# A minibinder against a TNase-like domain

The starting design is a helical, 85-residue minibinder set against strands and loops of a TNase-like domain-containing protein from a Candidatus Woesearchaeota archaeon.

Target: MKAYYLLPLIILISSCSIYFEPEFNLTNEVRIYQVIDGDTFIASGGEYVRIIGIDAPEKKQEGYHEATDFLREFEGKTVILEEENKNRDKFGRLLRHAYVDNQSLAVALLENKHAVIYSSYNGTYYEEFLAAAK

Starting design: MIIEGLDYEKYKNDPKFRELYEENKEYIESLKYAEFKENDELYDKLEEVAKEYKPEFFKILGLDSLDGVVMAIYMLLSKLYKEEQ

Modelled complex:
Amino acid sequence: MKAYYLLPLIILISSCSIYFEPEFNLTNEVRIYQVIDGDTFIASGGEYVRIIGIDAPEKKQEGYHEATDFLREFEGKTVILEEENKNRDKFGRLLRHAYVDNQSLAVALLENKHAVIYSSYNGTYYEEFLAAAK
Amino acid sequence: MIIEGLDYEKYKNDPKFRELYEENKEYIESLKYAEFKENDELYDKLEEVAKEYKPEFFKILGLDSLDGVVMAIYMLLSKLYKEEQ
């Protein structure tokens, strides 16, 4: 045996997923797995998402079922999430703006009278939300 | 999901809370929160219990809606269920 030169090293790169699977699953692109109510849904990966800047009717309030059913029309769709200021609320829900097919879910809910602007919201999209709520 | 500010160990070890857990654990096992919330009979039953927790949860978390208190109780029960598996 007199092979003194290195054989080509064949490197199998099989783990691209390792780079893209962070422990927190904080990708901005997920699926809407299950709607809870008109301003809250469960994303793929199990995270609860609370839509920023709007307030939908609570259970036992007028309009709860209509708002919830409206948001359910987006179940199974890809949603793009956008953080603003605070990552999570006191329940540990992700605080996110949510977009399906470049449409803000908050704007869609406001335009259809399924939510109101959250009373203390004064963030980036406040003027857009005001216009949507008209 | 973790409720920041509540002392889970206090509720885990409270006999009254343990009784609540035993009364509710069957549906905690079989339902997700969304399914529970759509079940009026189960929701109304837990909501009635939630009225007793509302003063404490308002003090600790600032929760002033009964819906939020129900969610907090459900999360505590769910955490206890997962720990006991």

Binder helix 3 lies across target Gln34, Ile36 and Asp37. Helix 4 offers acidic side chains to target Lys59 and Lys60, while helix 5 rests against target Tyr48 and Phe91. All structures and binding effects here are computed, not measured. Each design adds mutations to the working design, the best binder so far.

## The binder's loops

Binder Leu31 has no consistent target contact. Does Leu31Gly leave predicted binding better or worse?

Result: Worse, so the starting design stays. Gly31 finds no steady partner either, and may simply make the loop too flexible.

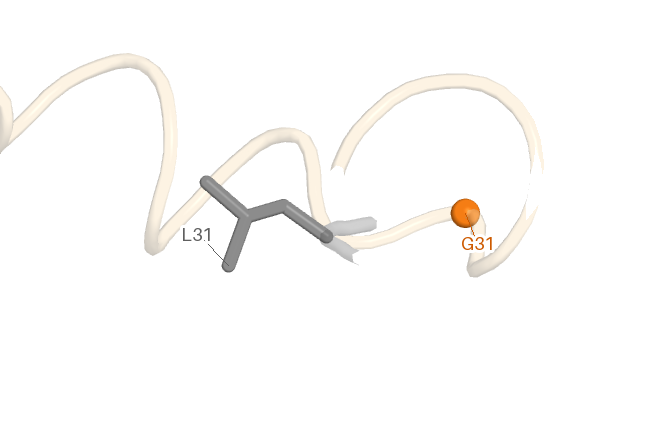
Leu31Gly, with the old side chain gray and the new residue orange; target residues, blue in close-ups, are too distant to appear. Here and below, any dashes link polar atoms that lie close in one sampled model; the text goes by what most predictions agree on, which may be fewer bonds.

Binder Gly62 grazes target Lys90. How would Gly62Asp change engagement with the target?

Result: Predicted engagement weakens greatly, and the binder cannot be placed reliably. The loop may need glycine's small size or backbone freedom.

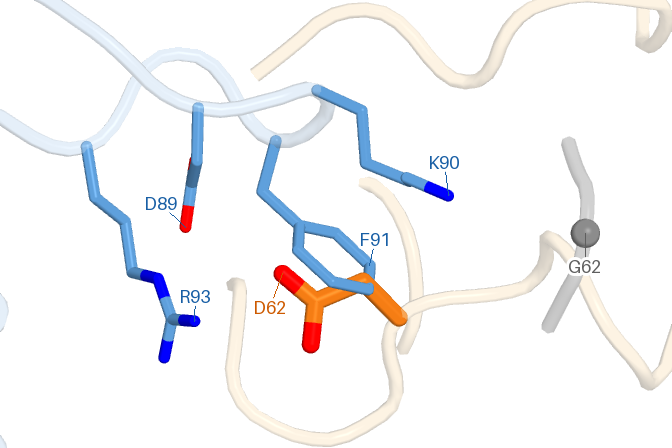
Gly62Asp overlaid on the earlier pose, with target Asp89, Lys90, Phe91 and Arg93.

## Helices facing target Asp37 and Phe91

Binder Lys37 forms a salt bridge with target Asp37, has a backbone hydrogen bond with target Lys59, and lies against target Lys59 and Tyr64. Binder Gly68 skims target Phe91. Would Lys37Phe + Gly68Ala be expected to raise or lower binding?

Result: Lower it sharply, with no dependable complex predicted. Losing the salt bridge is a plausible cause, though either mutation could contribute.

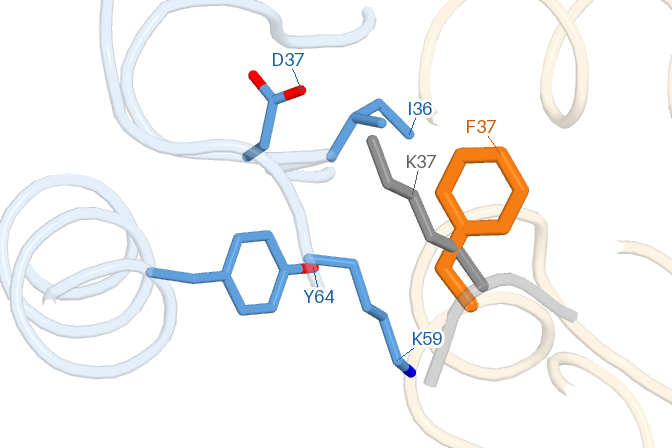
Lys37Phe with target Ile36, Asp37, Lys59 and Tyr64.

In binder helix 5, Ala72 brushes target Phe91 and Met75 rests against it. Is Ala72Pro + Met75Lys a gain, a loss or neutral for binding?

Result: A large predicted loss, leaving the pose uncertain. Proline may break the helix, and lysine may bring unwelcome charge to a hydrophobic contact.

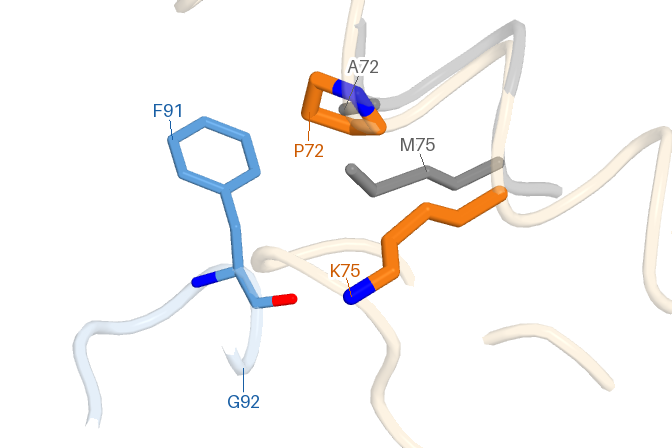
Ala72Pro + Met75Lys overlaid on the earlier pose, with target Phe91 and Gly92.

Binder Lys37 pairs with target Asp37. With Lys37Trp, is the binder expected to hold the target more tightly or more loosely than the working design does?

Result: Far more loosely in the prediction, with no clear placement. Tryptophan is bulky and uncharged, so it probably cannot stand in for lysine beside the acid.

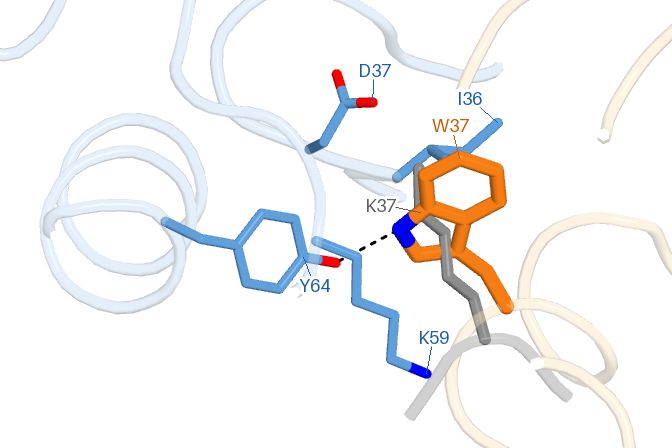
Lys37Trp with target Ile36, Asp37, Lys59 and Tyr64.

Binder Leu31 lacks a steady partner, and Gly68 lightly meets target Phe91. How would Leu31Gly + Gly68Asp change engagement?

Result: Modelled engagement weakens. The binder shifts, Gly31 grazes target Gln34, and Asp68 and Ala72 settle against target Phe91. Binder Lys37 trades its packing against target Lys59 for target Ile36, which binder Tyr33 leaves. This rearrangement of helix 3 may outweigh the new contacts.

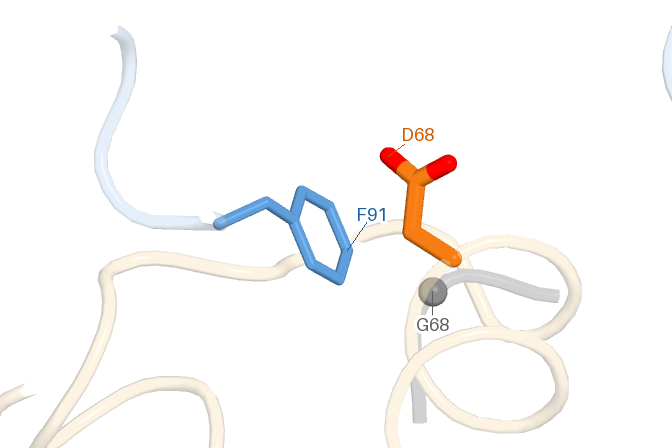
Gly68Asp with target Phe91.

Binder Asp67 lies against target Glu58 and near target Asp37, both also negative, while binder Ala72 brushes target Phe91. Would Asp67Glu + Ala72Ser raise or lower binding?

Result: It is expected to lower it, and no reliable pose emerges. A longer acid might increase repulsion, or polar serine might suit the aromatic ring poorly.

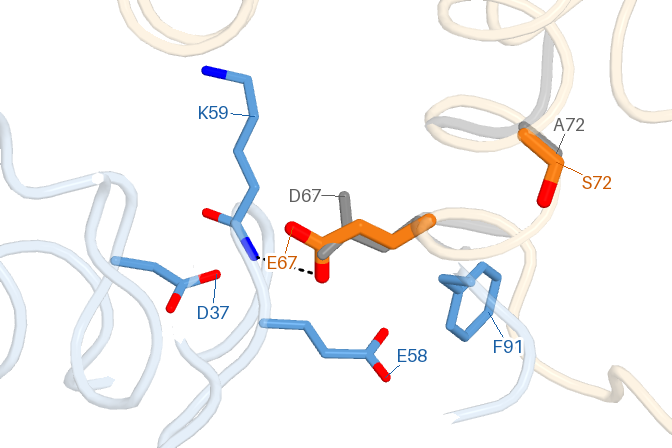
Asp67Glu + Ala72Ser with target Asp37, Glu58, Lys59 and Phe91.

## The target's lysine-bearing loops

Binder Glu35 just reaches target Gln34, and Asp44 forms a salt bridge with target Lys60. Is Glu35Arg + Asp44Asn a gain, a loss or neutral?

Result: A large computed loss, without a trustworthy pose. Neutralizing Asp44 and adding arginine may both reduce attraction to the target's lysines.

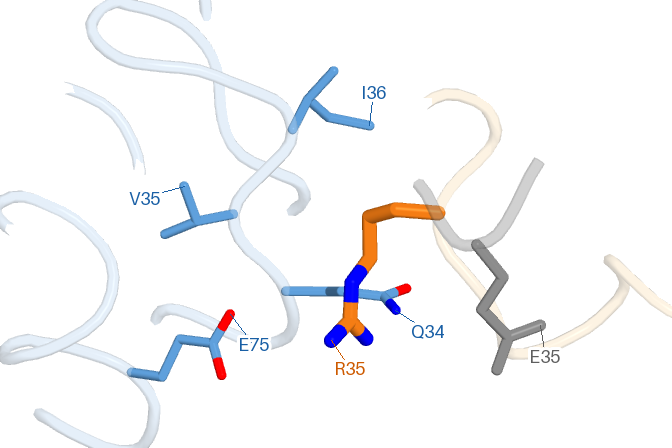
Glu35Arg overlaid on the earlier pose, with target Gln34, Val35, Ile36 and Glu75.

Binder Gly68 makes glancing contact with target Phe91. Does Gly68Asp leave binding better or worse?

Result: Predicted binding is better, and this becomes the working design. Asp68 lightly touches target Phe91 and Arg93, while binder Glu4 loses its backbone hydrogen bond to target Lys90 and binder Glu38 its packing against target Arg72. Attraction to the positive Arg93 may explain the gain. The earlier loss with Leu31Gly + Gly68Asp now points to Leu31Gly.

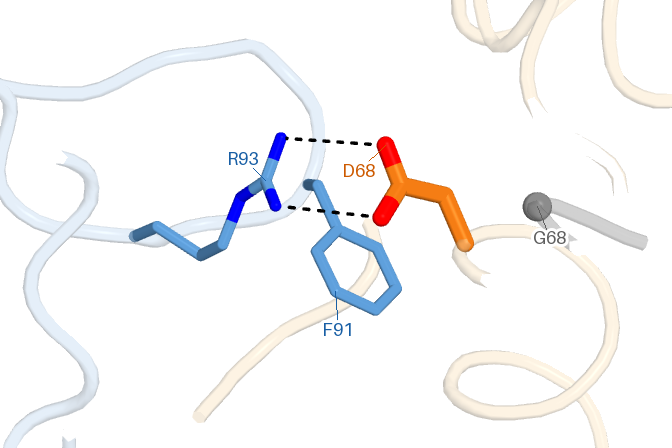
Gly68Asp with target Phe91 and Arg93.

In this working design, Gly62 has no lasting target contact. How would Gly62Asp change engagement?

Result: It weakens predicted engagement. Asp62 only grazes target Lys90, and binder Lys37 stops packing against target Lys59. Aspartate has lost in both backgrounds, consistent with a loop shape that prefers glycine.

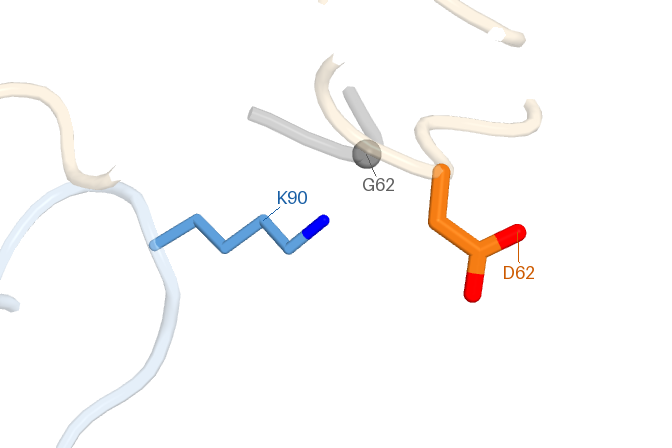
Gly62Asp with target Lys90.

Binder Leu61 leans on target Lys90, and Met75 on target Phe91. Would Leu61Phe + Met75Ala raise or lower binding?

Result: It is predicted to lower it greatly, leaving the binder's position unresolved. The rigid phenylalanine may fit poorly, and alanine may be too short to cover target Phe91.

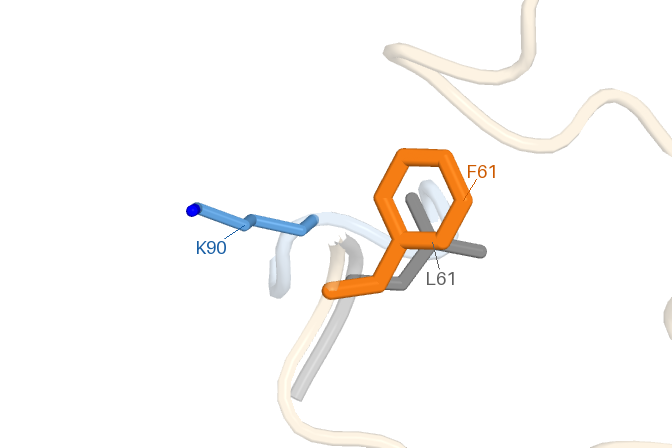
Leu61Phe overlaid on the earlier pose, with target Lys90.

Binder Tyr43, in helix 4, lies along target Lys59. Is Tyr43Phe a gain, a loss or neutral?

Result: A large predicted loss. Phe43 still meets target Lys59 and adds target Lys60. The missing hydroxyl appears to matter, but the contacts do not show why.

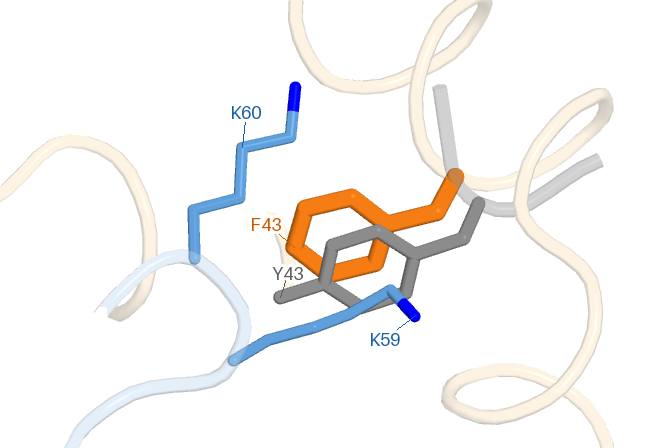
Tyr43Phe with target Lys59 and Lys60.

## Helix 3 and the loop before it

Binder Lys37 still bridges to target Asp37 and contacts target Lys59 and Tyr64. Does Lys37Leu leave binding better or worse?

Result: Worse, as modelled. Leu37 keeps the backbone hydrogen bond with target Lys59 and rests on target Ile36, but that hydrophobic contact apparently cannot repay the lost salt bridge and packing.

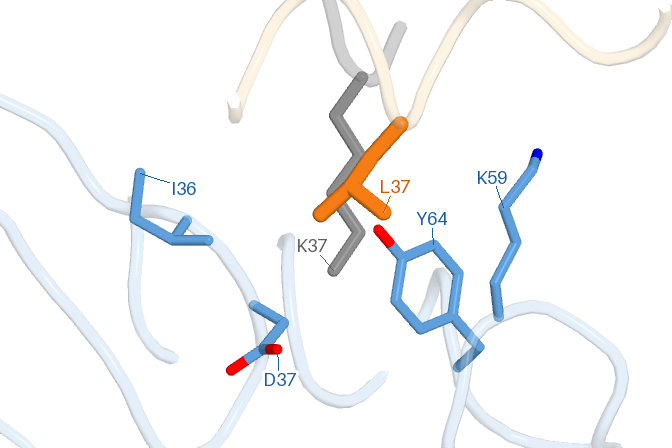
Lys37Leu with target Ile36, Asp37, Lys59 and Tyr64.

Neither binder Ser30, at the end of helix 2, nor Leu31 consistently touches the target. How would Ser30Asn + Leu31Gly change engagement?

Result: Predicted engagement strengthens greatly, and both mutations join Gly68Asp in the working design. Gly31 makes a backbone hydrogen bond to target Gln34, Asn30 has no steady target partner, and binder Met1 loses its packing against target Tyr48.

Only Asn30 separates this design from the unfavorable Leu31Gly + Gly68Asp, so it matters in this setting. It may steady the flexible loop in a shape that allows the hydrogen bond, though its effect without Gly31 is untested.

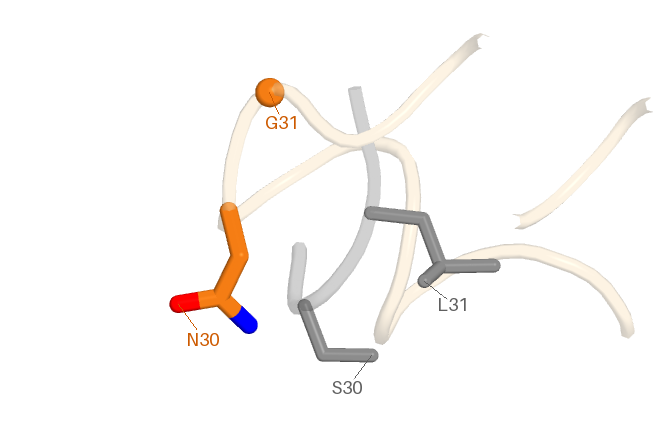
Ser30Asn + Leu31Gly, with the old binder overlaid on the new pose and no target residue near enough to draw.

Binder Lys37 retains its salt bridge to target Asp37. Would Lys37Glu raise or lower binding?

Result: A steep drop is predicted, with no convincing pose. Reversing the charge probably turns attraction to target Asp37 into repulsion.

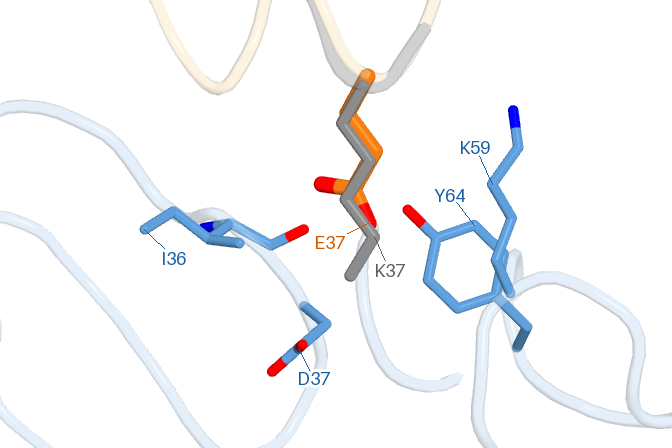
Lys37Glu overlaid on the earlier pose, with target Ile36, Asp37, Lys59 and Tyr64.

Binder Lys37 contacts target Asp37, Lys59 and Tyr64. In the current working design, is Lys37Trp a gain, a loss or neutral?

Result: A predicted loss. Trp37 lies against target Ile36 and Lys59, keeps the backbone hydrogen bond and adds a hydrogen bond to target Tyr64, but the salt bridge is gone. Binder Glu4 and Tyr43 gain contacts, while binder Tyr33 and Ala34 lose packing against target Ile36 and Gln34, and binder Ser65 loses its hydrogen bond to target Glu58. The large ring seems to unsettle its neighbors without replacing the charge.

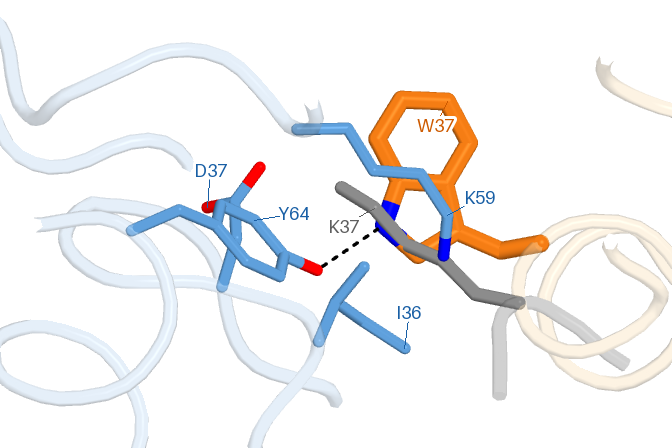
Lys37Trp among target Ile36, Asp37, Lys59 and Tyr64.

## Along helix 5

Binder Asp67 sits against target Glu58 and hydrogen bonds to the backbone of target Lys59. Binder Asp68 now rests on target Phe91 and forms a salt bridge with target Arg93. Does Asp67Val + Asp68Gly leave binding better or worse?

Result: Predicted binding is far worse, and the complex is poorly defined. Removing like-charge repulsion at position 67 apparently cannot offset losing both acids' polar contacts, though valine's own effect is not isolated.

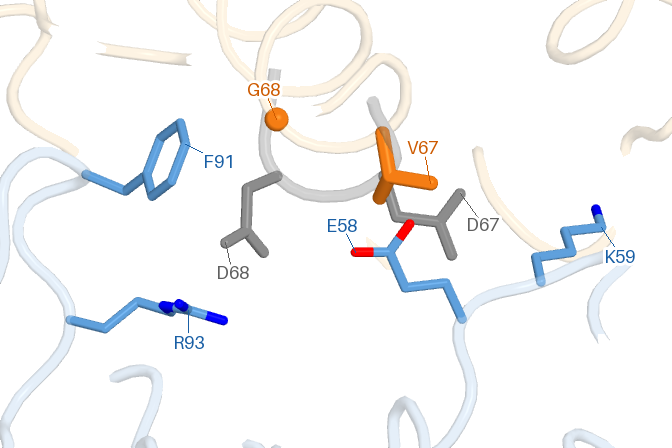
Asp67Val + Asp68Gly with target Glu58, Lys59, Phe91 and Arg93.

Binder Tyr74 skims target Tyr48. How would Tyr74Trp change engagement?

Result: Computed engagement weakens greatly. Trp74 still only skims target Tyr48, while binder Asp68 loses its salt bridge to target Arg93. The larger ring may disturb how helix 5 sits.

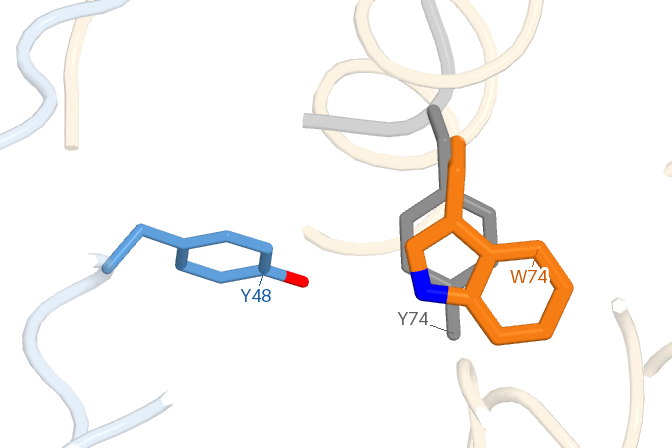
Tyr74Trp with target Tyr48.

## The whole interface

The best design carries Ser30Asn + Leu31Gly + Gly68Asp. It is predicted to bind far better than the start, with a confidently modelled interface.

Final design: MIIEGLDYEKYKNDPKFRELYEENKEYIENGKYAEFKENDELYDKLEEVAKEYKPEFFKILGLDSLDDVVMAIYMLLSKLYKEEQ

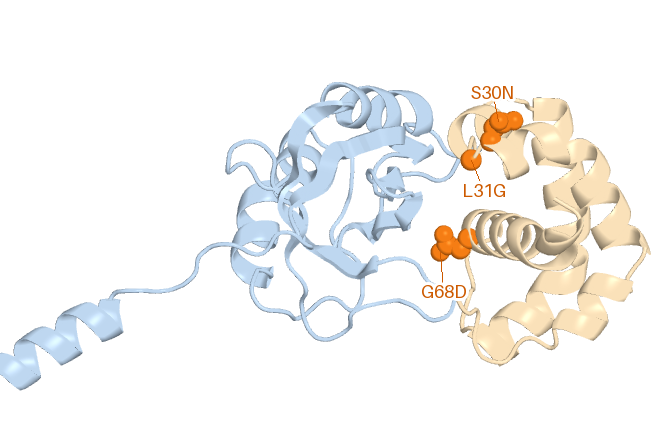
The final complex, with the target pale blue, the binder pale orange and the mutated side chains as orange spheres.

The predictions favor lysine at binder position 37, where it pairs with target Asp37; leucine, tryptophan and glutamate all fare worse. They also favor aspartate at 68, facing target Arg93. Binder Asp40, Asp44 and Glu47 complement target Lys59 and Lys60, although none is tested alone.

Hydrophobic side chains carry much of the remaining modelled interface. Binder Tyr33 and Met71 cover target Ile36 and Tyr48, while binder Leu63, Met71, Ala72 and Met75 gather around target Phe91. At the edge, binder Gly31 offers its backbone to target Gln34, but is favored only alongside Asn30.

The predictions also favor keeping binder Gly62, as well as Tyr43 and Tyr74, where even conservative aromatic swaps are costly. Less certainly, because the mutations come in pairs, they argue against replacing binder Asp44, Asp67 or Met75, or putting proline in helix 5.